Biochemist: The target is L-dopachrome isomerase from Spirurina: MPIVTIATNLPENHFMEDFNVQFTRALSEIIGKPVDRISVQLTTNARLTHAGTNQPTCTIVIKAIKAFDRDRNVKYSSSIAKFMQDTVGILPEKCLIHFMNVDLDDISVNGTTMRILMNQ

The starting nanobody, numbered sequentially like the target, is: EVQLVESGGGVVQPGGSLRLSCAASGSPLSFYINYWYRQAAGIERELIATITRPGGTAYVDSVKGRFTISRDNSENTMYLQMNSLRAEDTGLYYCAANLWYRGGSYEYWGQGTLVTVSS

Modelled complex:
């Protein structure tokens, strides 16, 4: 169950109304998780800098269970950065991504942990 | 698929102005994110301005306040208004249109138009 938070210093009018839905679809294709398991939070107009500048920038945190490793993350990063460039014009060097594997006991939906829901 | 043709380049004195055009055919520019890039001799191609599908604009610091990107959807044409031109603005200017579609990126480029800023 991927949980995604995106923060950017870009204003709202850079983003299509359905951006979160389109990001969900792209991420599902990139990391191979079902769209109905993905949640995306977008925060625009953030006080966010990179390398001490206010140029267009985003940070993306992606939390998921057993989804990330050294080799896969290289491919994921390239594709996600390209999606951000192609949709809102953020350059890959300004697209900071934090991939976080999370434990089944540390993620919850439906009032319980994913370990219990997955009968683990 | 979109075909892009730049025009409006030329020779201009420092402090002068030029307006570049990027005429598109085959597909509406509004389906894409649109860019202006430039390339000076011996340097990698540099992104300088962006206009997104909903119309948001962004610029690199070296042109901010001097250059303006715009798009006229009824003419299927994108523009770059360049004011207060400097010698370092000399280069080959390209328009580009990008689309993310079904897990992949698609990029389309014009042939470029030359801008020379010299006294």
């Amino acid at each position: 169950m991927p949980i995604v938070t995106i923060a950017t210093n870009l204003p709202e009018n850079h983003f299509m109304e359905d951006f979160n839905v389109q990001f969900t679809r792209a991420l599902s294709e990139i990391i191979g998780k079902p769209v109905d398991r993905i949640s995306v939070q977008l925060t625009t107009n953030a006080r966010l800098t990179h390398a001490g500048t206010n140029q267009p920038t985003c940070t993306i945190v992606i939390k998921a269970i057993k989804a990330f490793d050294r080799d896969r993350n290289v491919k994921y990063s390239s594709s996600i950065a390209k999606f951000m460039q192609d949709t809102v014009g953020i350059l890959p060097e300004k697209c900071l991504i934090h991939f976080m594997n999370v434990d089944l006991d540390d993620i919850s939906v439906n009032g319980t942990t994913m370990r219990i829901l997955m009968n683990q | 698929e979109v075909q892009l043709v730049e025009s409006g380049g030329g020779v201009v004195q420092p402090g002068g102005s030029l307006r570049l055009s990027c005429a598109a055919s085959g597909s509406p520019l509004s389906f894409y994110i649109n860019y202006w890039y430039r390339q000076a001799a011996g340097i990698e191609r540099e992104l300088i301005a962006t206009i997104t599908r909903p119309g948001g604009t962004a610029y690199v610091d070296s042109v901010k306040g001097r250059f303006t990107i715009s798009r006229d959807n009824s003419e299927n044409t994108m523009y770059l208004q360049m004011n207060s031109l400097r010698a370092e603005d000399t280069g080959l200017y390209y328009c580009a249109a990008n689309l993310w579609y079904r897990g992949g990126s698609y990029e389309y480029w014009g042939q470029g138009t030359l801008v020379t800023v010299s006294s």

Structural biologist: All structures and binding outcomes here are computed predictions, not measurements.

Biochemist: The first trial is R102D, in the binder's CDR3, where arginine grazes target E29. Harmful or helpful?

Structural biologist: Very harmful, the prediction says. Aspartate puts a negative charge beside E29, and the two probably repel.

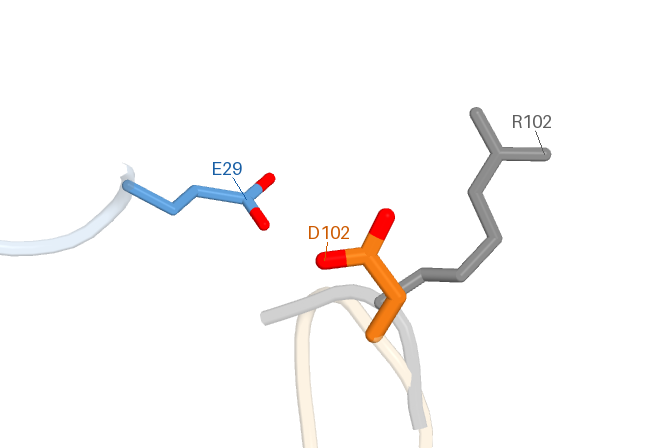
R102D beside target E29, with the old side chain gray, the new one orange and target residues blue. In every panel, a dashed line is a polar contact in that particular model; the description keeps to bonds found in a majority of the models.

Biochemist: Binder S105 rests against target K82 and hydrogen-bonds to D86. Evaluate the effect of S105Y on affinity.

Structural biologist: Predicted affinity falls sharply. The binder can't be placed reliably, perhaps because tyrosine is too large for serine's spot.

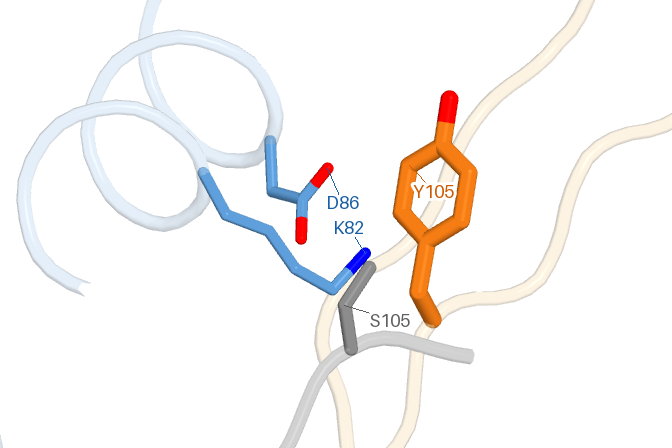
S105Y with target K82 and D86.

Biochemist: In CDR2, R53 lies against target M16. So if I introduce R53P, does binding go down?

Structural biologist: Yes, predicted binding drops steeply, and no dependable pose emerges. Proline may both sacrifice that contact and distort the loop.

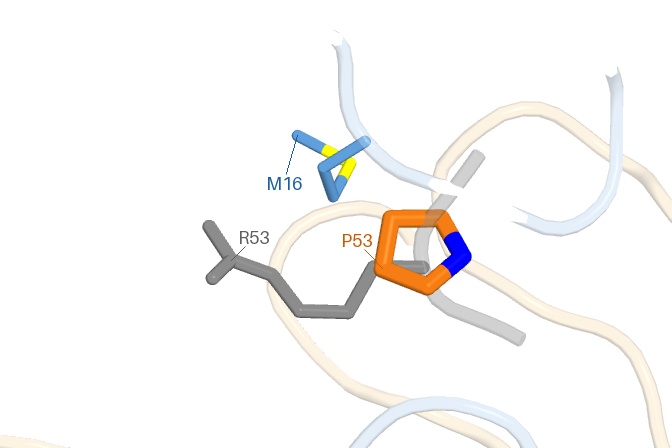
R53P with target M16.

Biochemist: In CDR1, I33 contacts target D86 and V88. Is I33V harmful or helpful?

Structural biologist: Helpful, by prediction, so it becomes the incumbent, our best design so far. Valine meets target D86 and T87, and its smaller size may fit this helix better.

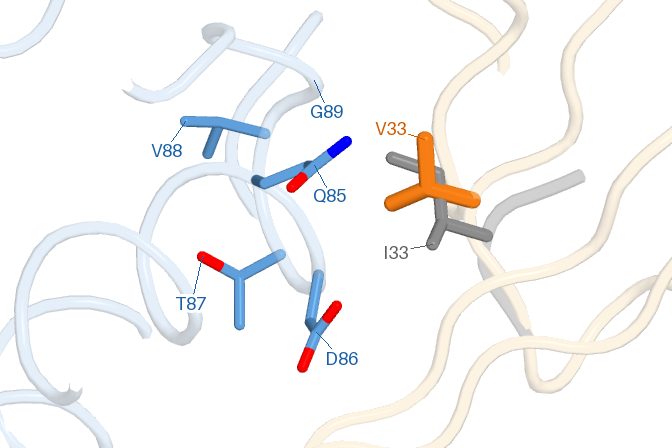
I33V with target residues Q85 through G89.

Biochemist: In CDR3, L99 only brushes target D86. What does L99R do to affinity?

Structural biologist: Modelled affinity increases, and the edit is kept. Arginine also just brushes D86, so contacts don't explain the gain, though longer-range attraction to the carboxylate might.

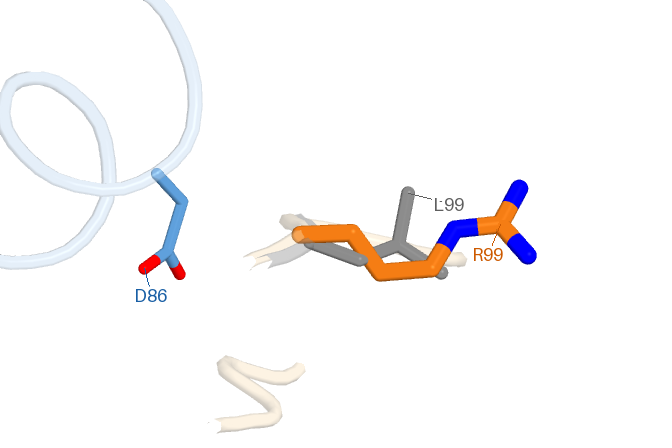
L99R with target D86.

Biochemist: Binder N98 leans on target D86 and hydrogen-bonds to it. Does binding go down with N98S?

Structural biologist: No, it's predicted to hold steady, and the incumbent keeps asparagine. Serine preserves the hydrogen bond, which may matter more than the packing lost here, between binder Y35 and target G89, and between binder W100 and target D86.

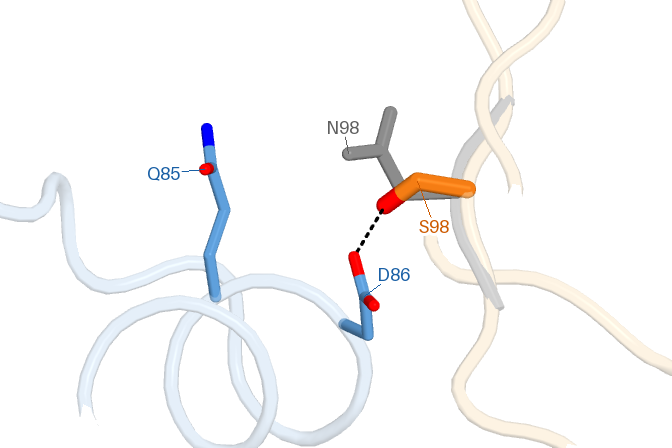
N98S with target Q85 and D86.

Biochemist: Binder P54 nestles against target H14, F15 and M16, while binder T57's backbone hydrogen-bonds to H14. Does P54R/T57M hurt or help?

Structural biologist: It hurts predicted binding. Arginine contacts target N13 and M16 and bonds to F15's backbone, and methionine keeps the H14 bond. However, binder T52 loses its bond to H14's backbone. Losing proline's rigidity may unsettle CDR2, but the edits aren't separated.

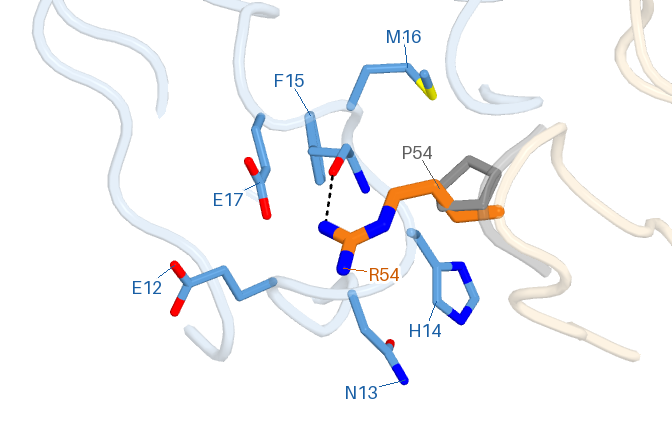
P54R with target residues E12 through E17.

Biochemist: Binder G103 hydrogen-bonds through its backbone to target E29. Evaluate G103A.

Structural biologist: Computed affinity decreases greatly, and the binder's placement becomes uncertain. CDR3 may need a backbone shape or a close approach that only glycine allows.

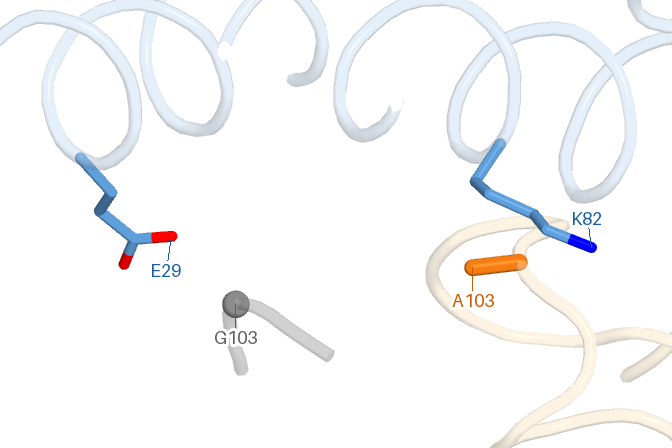
G103A laid onto the earlier design's pose, with target E29 and K82.

Biochemist: Binder N98 still bonds to target D86, while binder G104 has no lasting contact. If I introduce N98S/G104K, does binding drop?

Structural biologist: No, it's predicted to rise, and both edits join the incumbent. Serine keeps the bond, lysine finds no stable partner, and binder Y35 loses target G89. Since N98S alone is neutral, G104K seems responsible, at least alongside serine. The contacts don't show why.

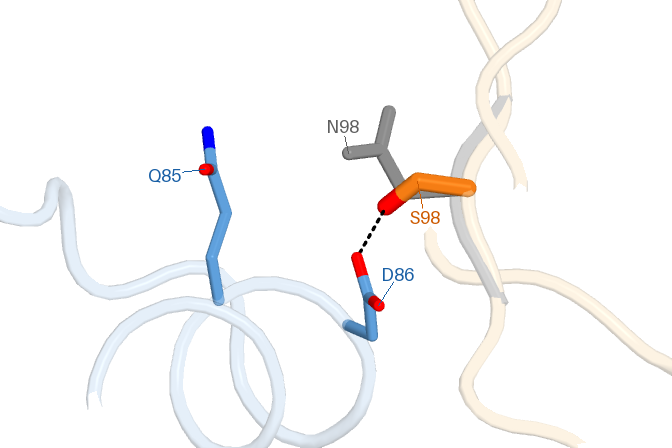
N98S with target Q85 and D86.

Biochemist: Binder T57 has that backbone bond to target H14. Is T57Q harmful or helpful?

Structural biologist: Neither, by prediction, so threonine stays. Glutamine makes the same backbone bond, which presumably depends little on the side chain.

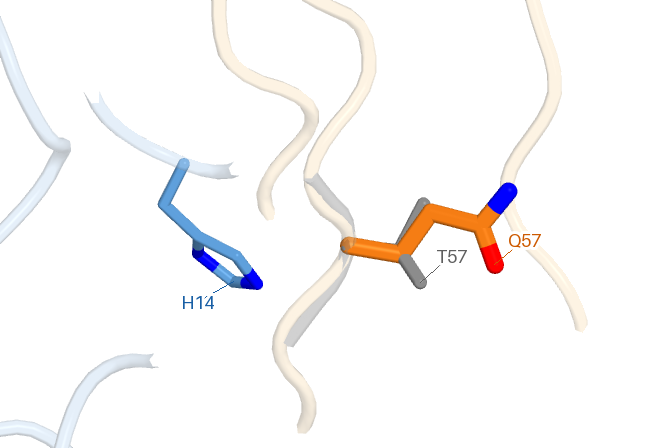
T57Q with target H14.

Biochemist: Binder W100 sits among target A26, I30, S79, K82, F83 and D86. How does W100R affect affinity?

Structural biologist: Predicted affinity plunges. Arginine retains only F83, and binder D61 loses a hydrogen bond to target Q55. Binder Y35 regains target G89 and binder E107 forms a salt bridge with target K82, but these apparently can't replace a broad ring covering a partly hydrophobic surface.

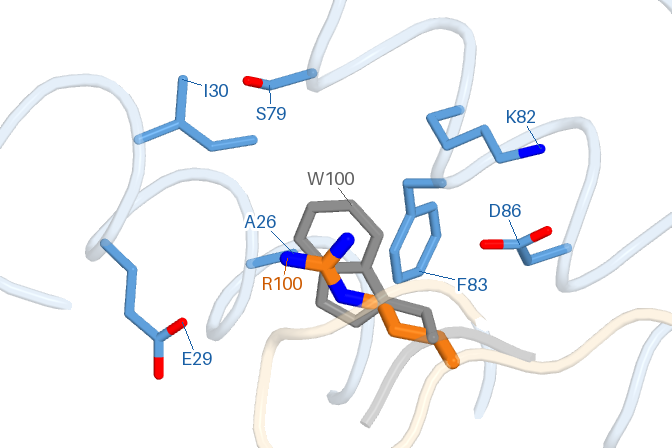
W100R with target A26, E29, I30, S79, K82, F83 and D86.

Biochemist: Binder Y35 lies along target Q85 and hydrogen-bonds to its backbone. Does Y35R lower binding?

Structural biologist: Yes, modelled binding drops. Arginine only skims Q85, so the lost bond and ring packing are the likely cost.

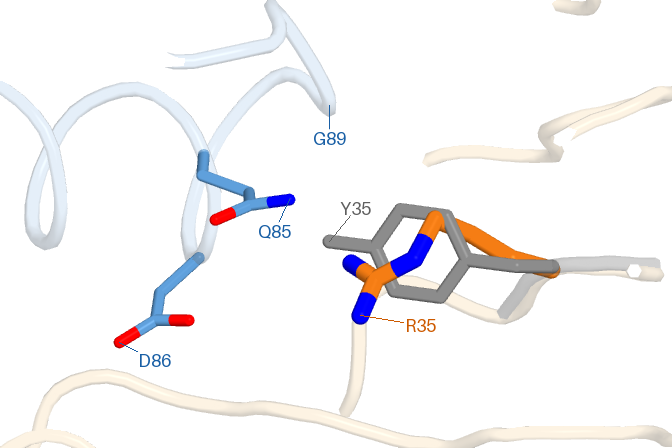
Y35R with target Q85, D86 and G89.

Biochemist: Binder V33 contacts target D86 and T87, and binder S98 bonds to D86. Is V33Q/S98K harmful or helpful?

Structural biologist: Very harmful, according to the prediction. Glutamine reaches target D86, V88 and G89. Lysine touches D86 without the hydrogen bond and sits near target K82. Repulsion between the lysines is plausible, though either edit could contribute.

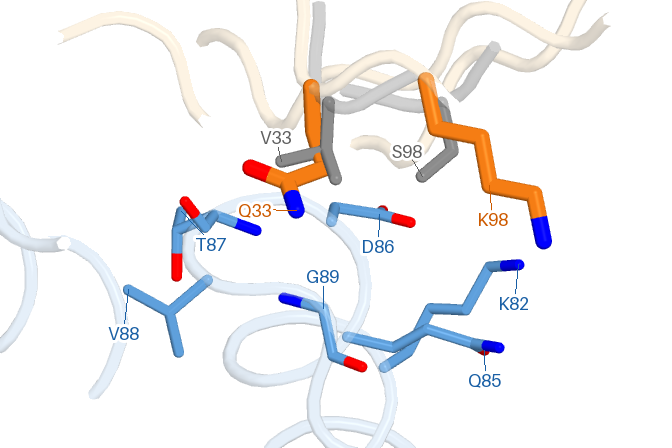
V33Q/S98K with target K82 and Q85 through G89.

Biochemist: Evaluate Y35H/S98Y, which replaces residues hydrogen-bonded to target Q85 and D86, respectively.

Structural biologist: Expected affinity decreases. Histidine just grazes target G89, while the new tyrosine rests against Q85 and D86. Both hydrogen bonds vanish, which probably matters, but I can't apportion the loss.

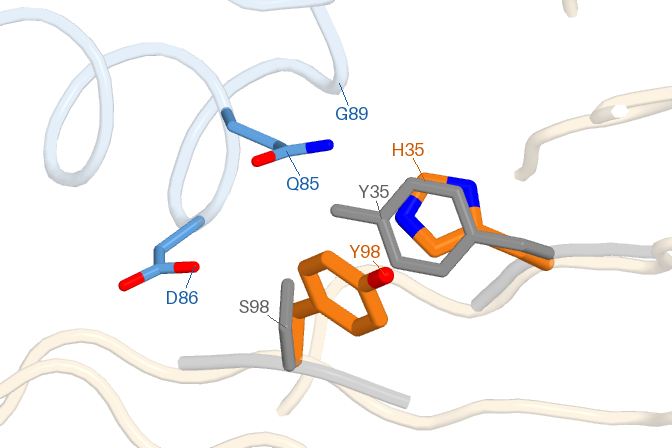
Y35H/S98Y with target Q85, D86 and G89.

Biochemist: Binder P54 covers target H14 through M16, and binder G56 lightly touches target N13 and H14. With P54I/G56T, does binding go down?

Structural biologist: Yes, predicted binding falls a long way, and the pose shifts. Isoleucine meets target N13 and H14, while threonine bonds to H14 and contacts target P56. Binder T52 trades its bond to H14's backbone for another to that residue and loses target V88. Together, the edits may keep CDR2 from seating as before.

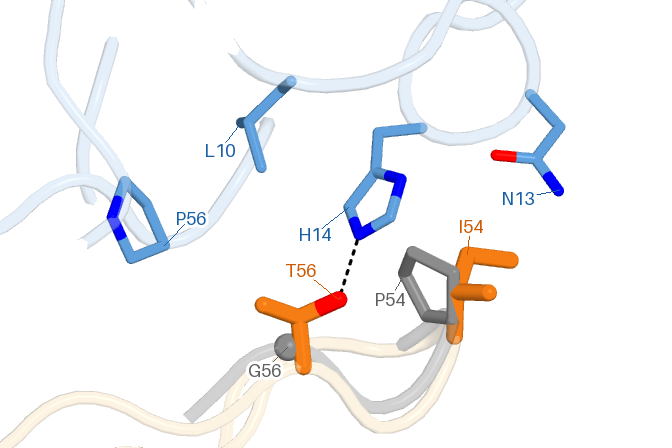
P54I/G56T, with the old binder laid onto the new pose, beside target L10, N13, H14 and P56.

Biochemist: Binder R99 makes glancing contact with target D86. Does R99K hurt or help?

Structural biologist: Neither, as modelled, so arginine stays. Lysine's contact is just as slight, which fits positive charge mattering more than exact shape.

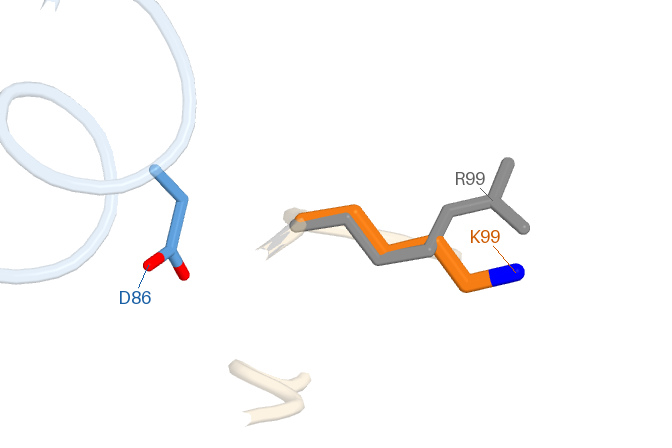
R99K with target D86.

Biochemist: Back at binder R53, against target M16, what's the effect of R53F?

Structural biologist: A large decrease in predicted affinity. Phenylalanine keeps M16 and adds target T87, so contacts don't account for it. With proline also faring badly, arginine's charge or flexibility may matter.

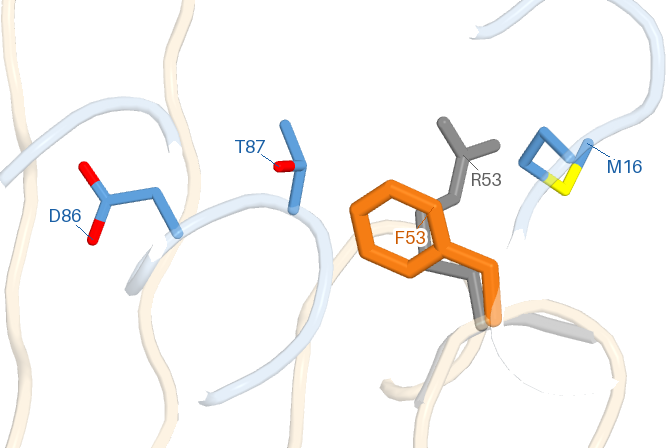
R53F with target M16, D86 and T87.

Biochemist: Binder V33 sits against target D86 and T87. If I introduce V33T, does binding weaken?

Structural biologist: No, computed binding holds steady, and valine stays. The similarly sized threonine hydrogen-bonds to both residues' backbones, and binder E107 gains a salt bridge with target K82. The cost of stripping water from the hydroxyl may offset those gains.

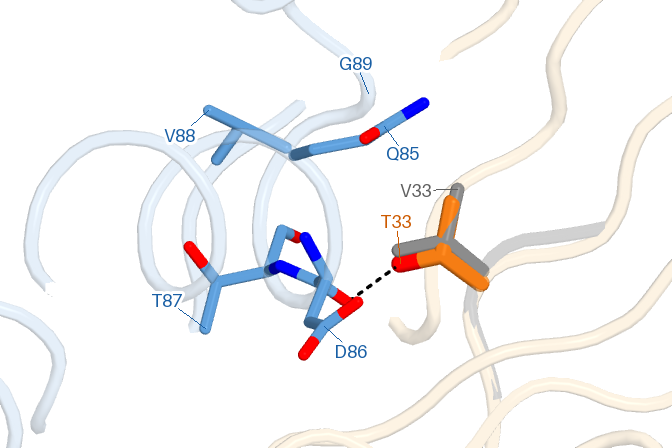
V33T with target residues Q85 through G89.

Biochemist: Binder G56 skims target N13 and H14, as binder R99 does target D86. Is G56K/R99K harmful or helpful?

Structural biologist: Very harmful to predicted binding. Binder K56 presses against N13 and H14, while K99 still skims D86. Binder T52 loses its hold on target H14, and binder R53 loses target M16. R99K alone is neutral, so crowding from G56K is the likely cause.

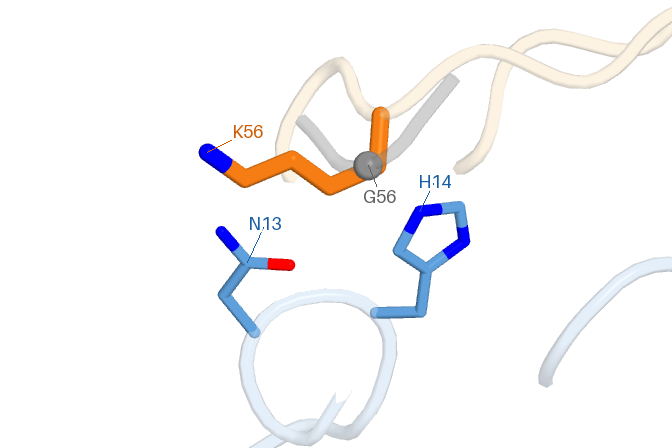
G56K with target N13 and H14.

Biochemist: Which design is best overall?

Structural biologist: The incumbent carrying I33V/N98S/L99R/G104K, which has a confidently modelled interface and is predicted to bind far better than the start: EVQLVESGGGVVQPGGSLRLSCAASGSPLSFYVNYWYRQAAGIERELIATITRPGGTAYVDSVKGRFTISRDNSENTMYLQMNSLRAEDTGLYYCAASRWYRGKSYEYWGQGTLVTVSS

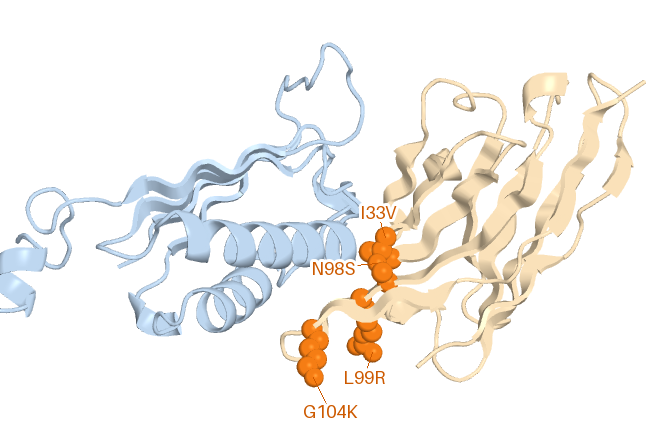
The final complex, with the target pale blue, the binder pale orange and side chains that differ from the start as orange spheres.

Biochemist: So what does this target want from a binder?

Structural biologist: In CDR3, the predictions favor tryptophan at 100, against the target helices bearing I30 and F83, and compact hydrogen-bonding residues facing target D86: serine or asparagine at 98, and serine at 105. They also favor positive charge at 99 and probably 104, despite little direct contact.

In CDR1, they prefer a small branched residue at 33, valine or threonine, and tyrosine at 35 to reach the backbone of target Q85. In CDR2, they favor keeping T52, R53 and P54 against target H14 through M16, while binder position 57 bonds through its backbone and tolerates glutamine.

They argue against replacing the binder's glycines at 56 and 103, adding bulk at 105, or putting an acid at 102 beside target E29. Large residues at binder position 98 also look risky, especially lysine near target K82, although that evidence comes only from paired edits.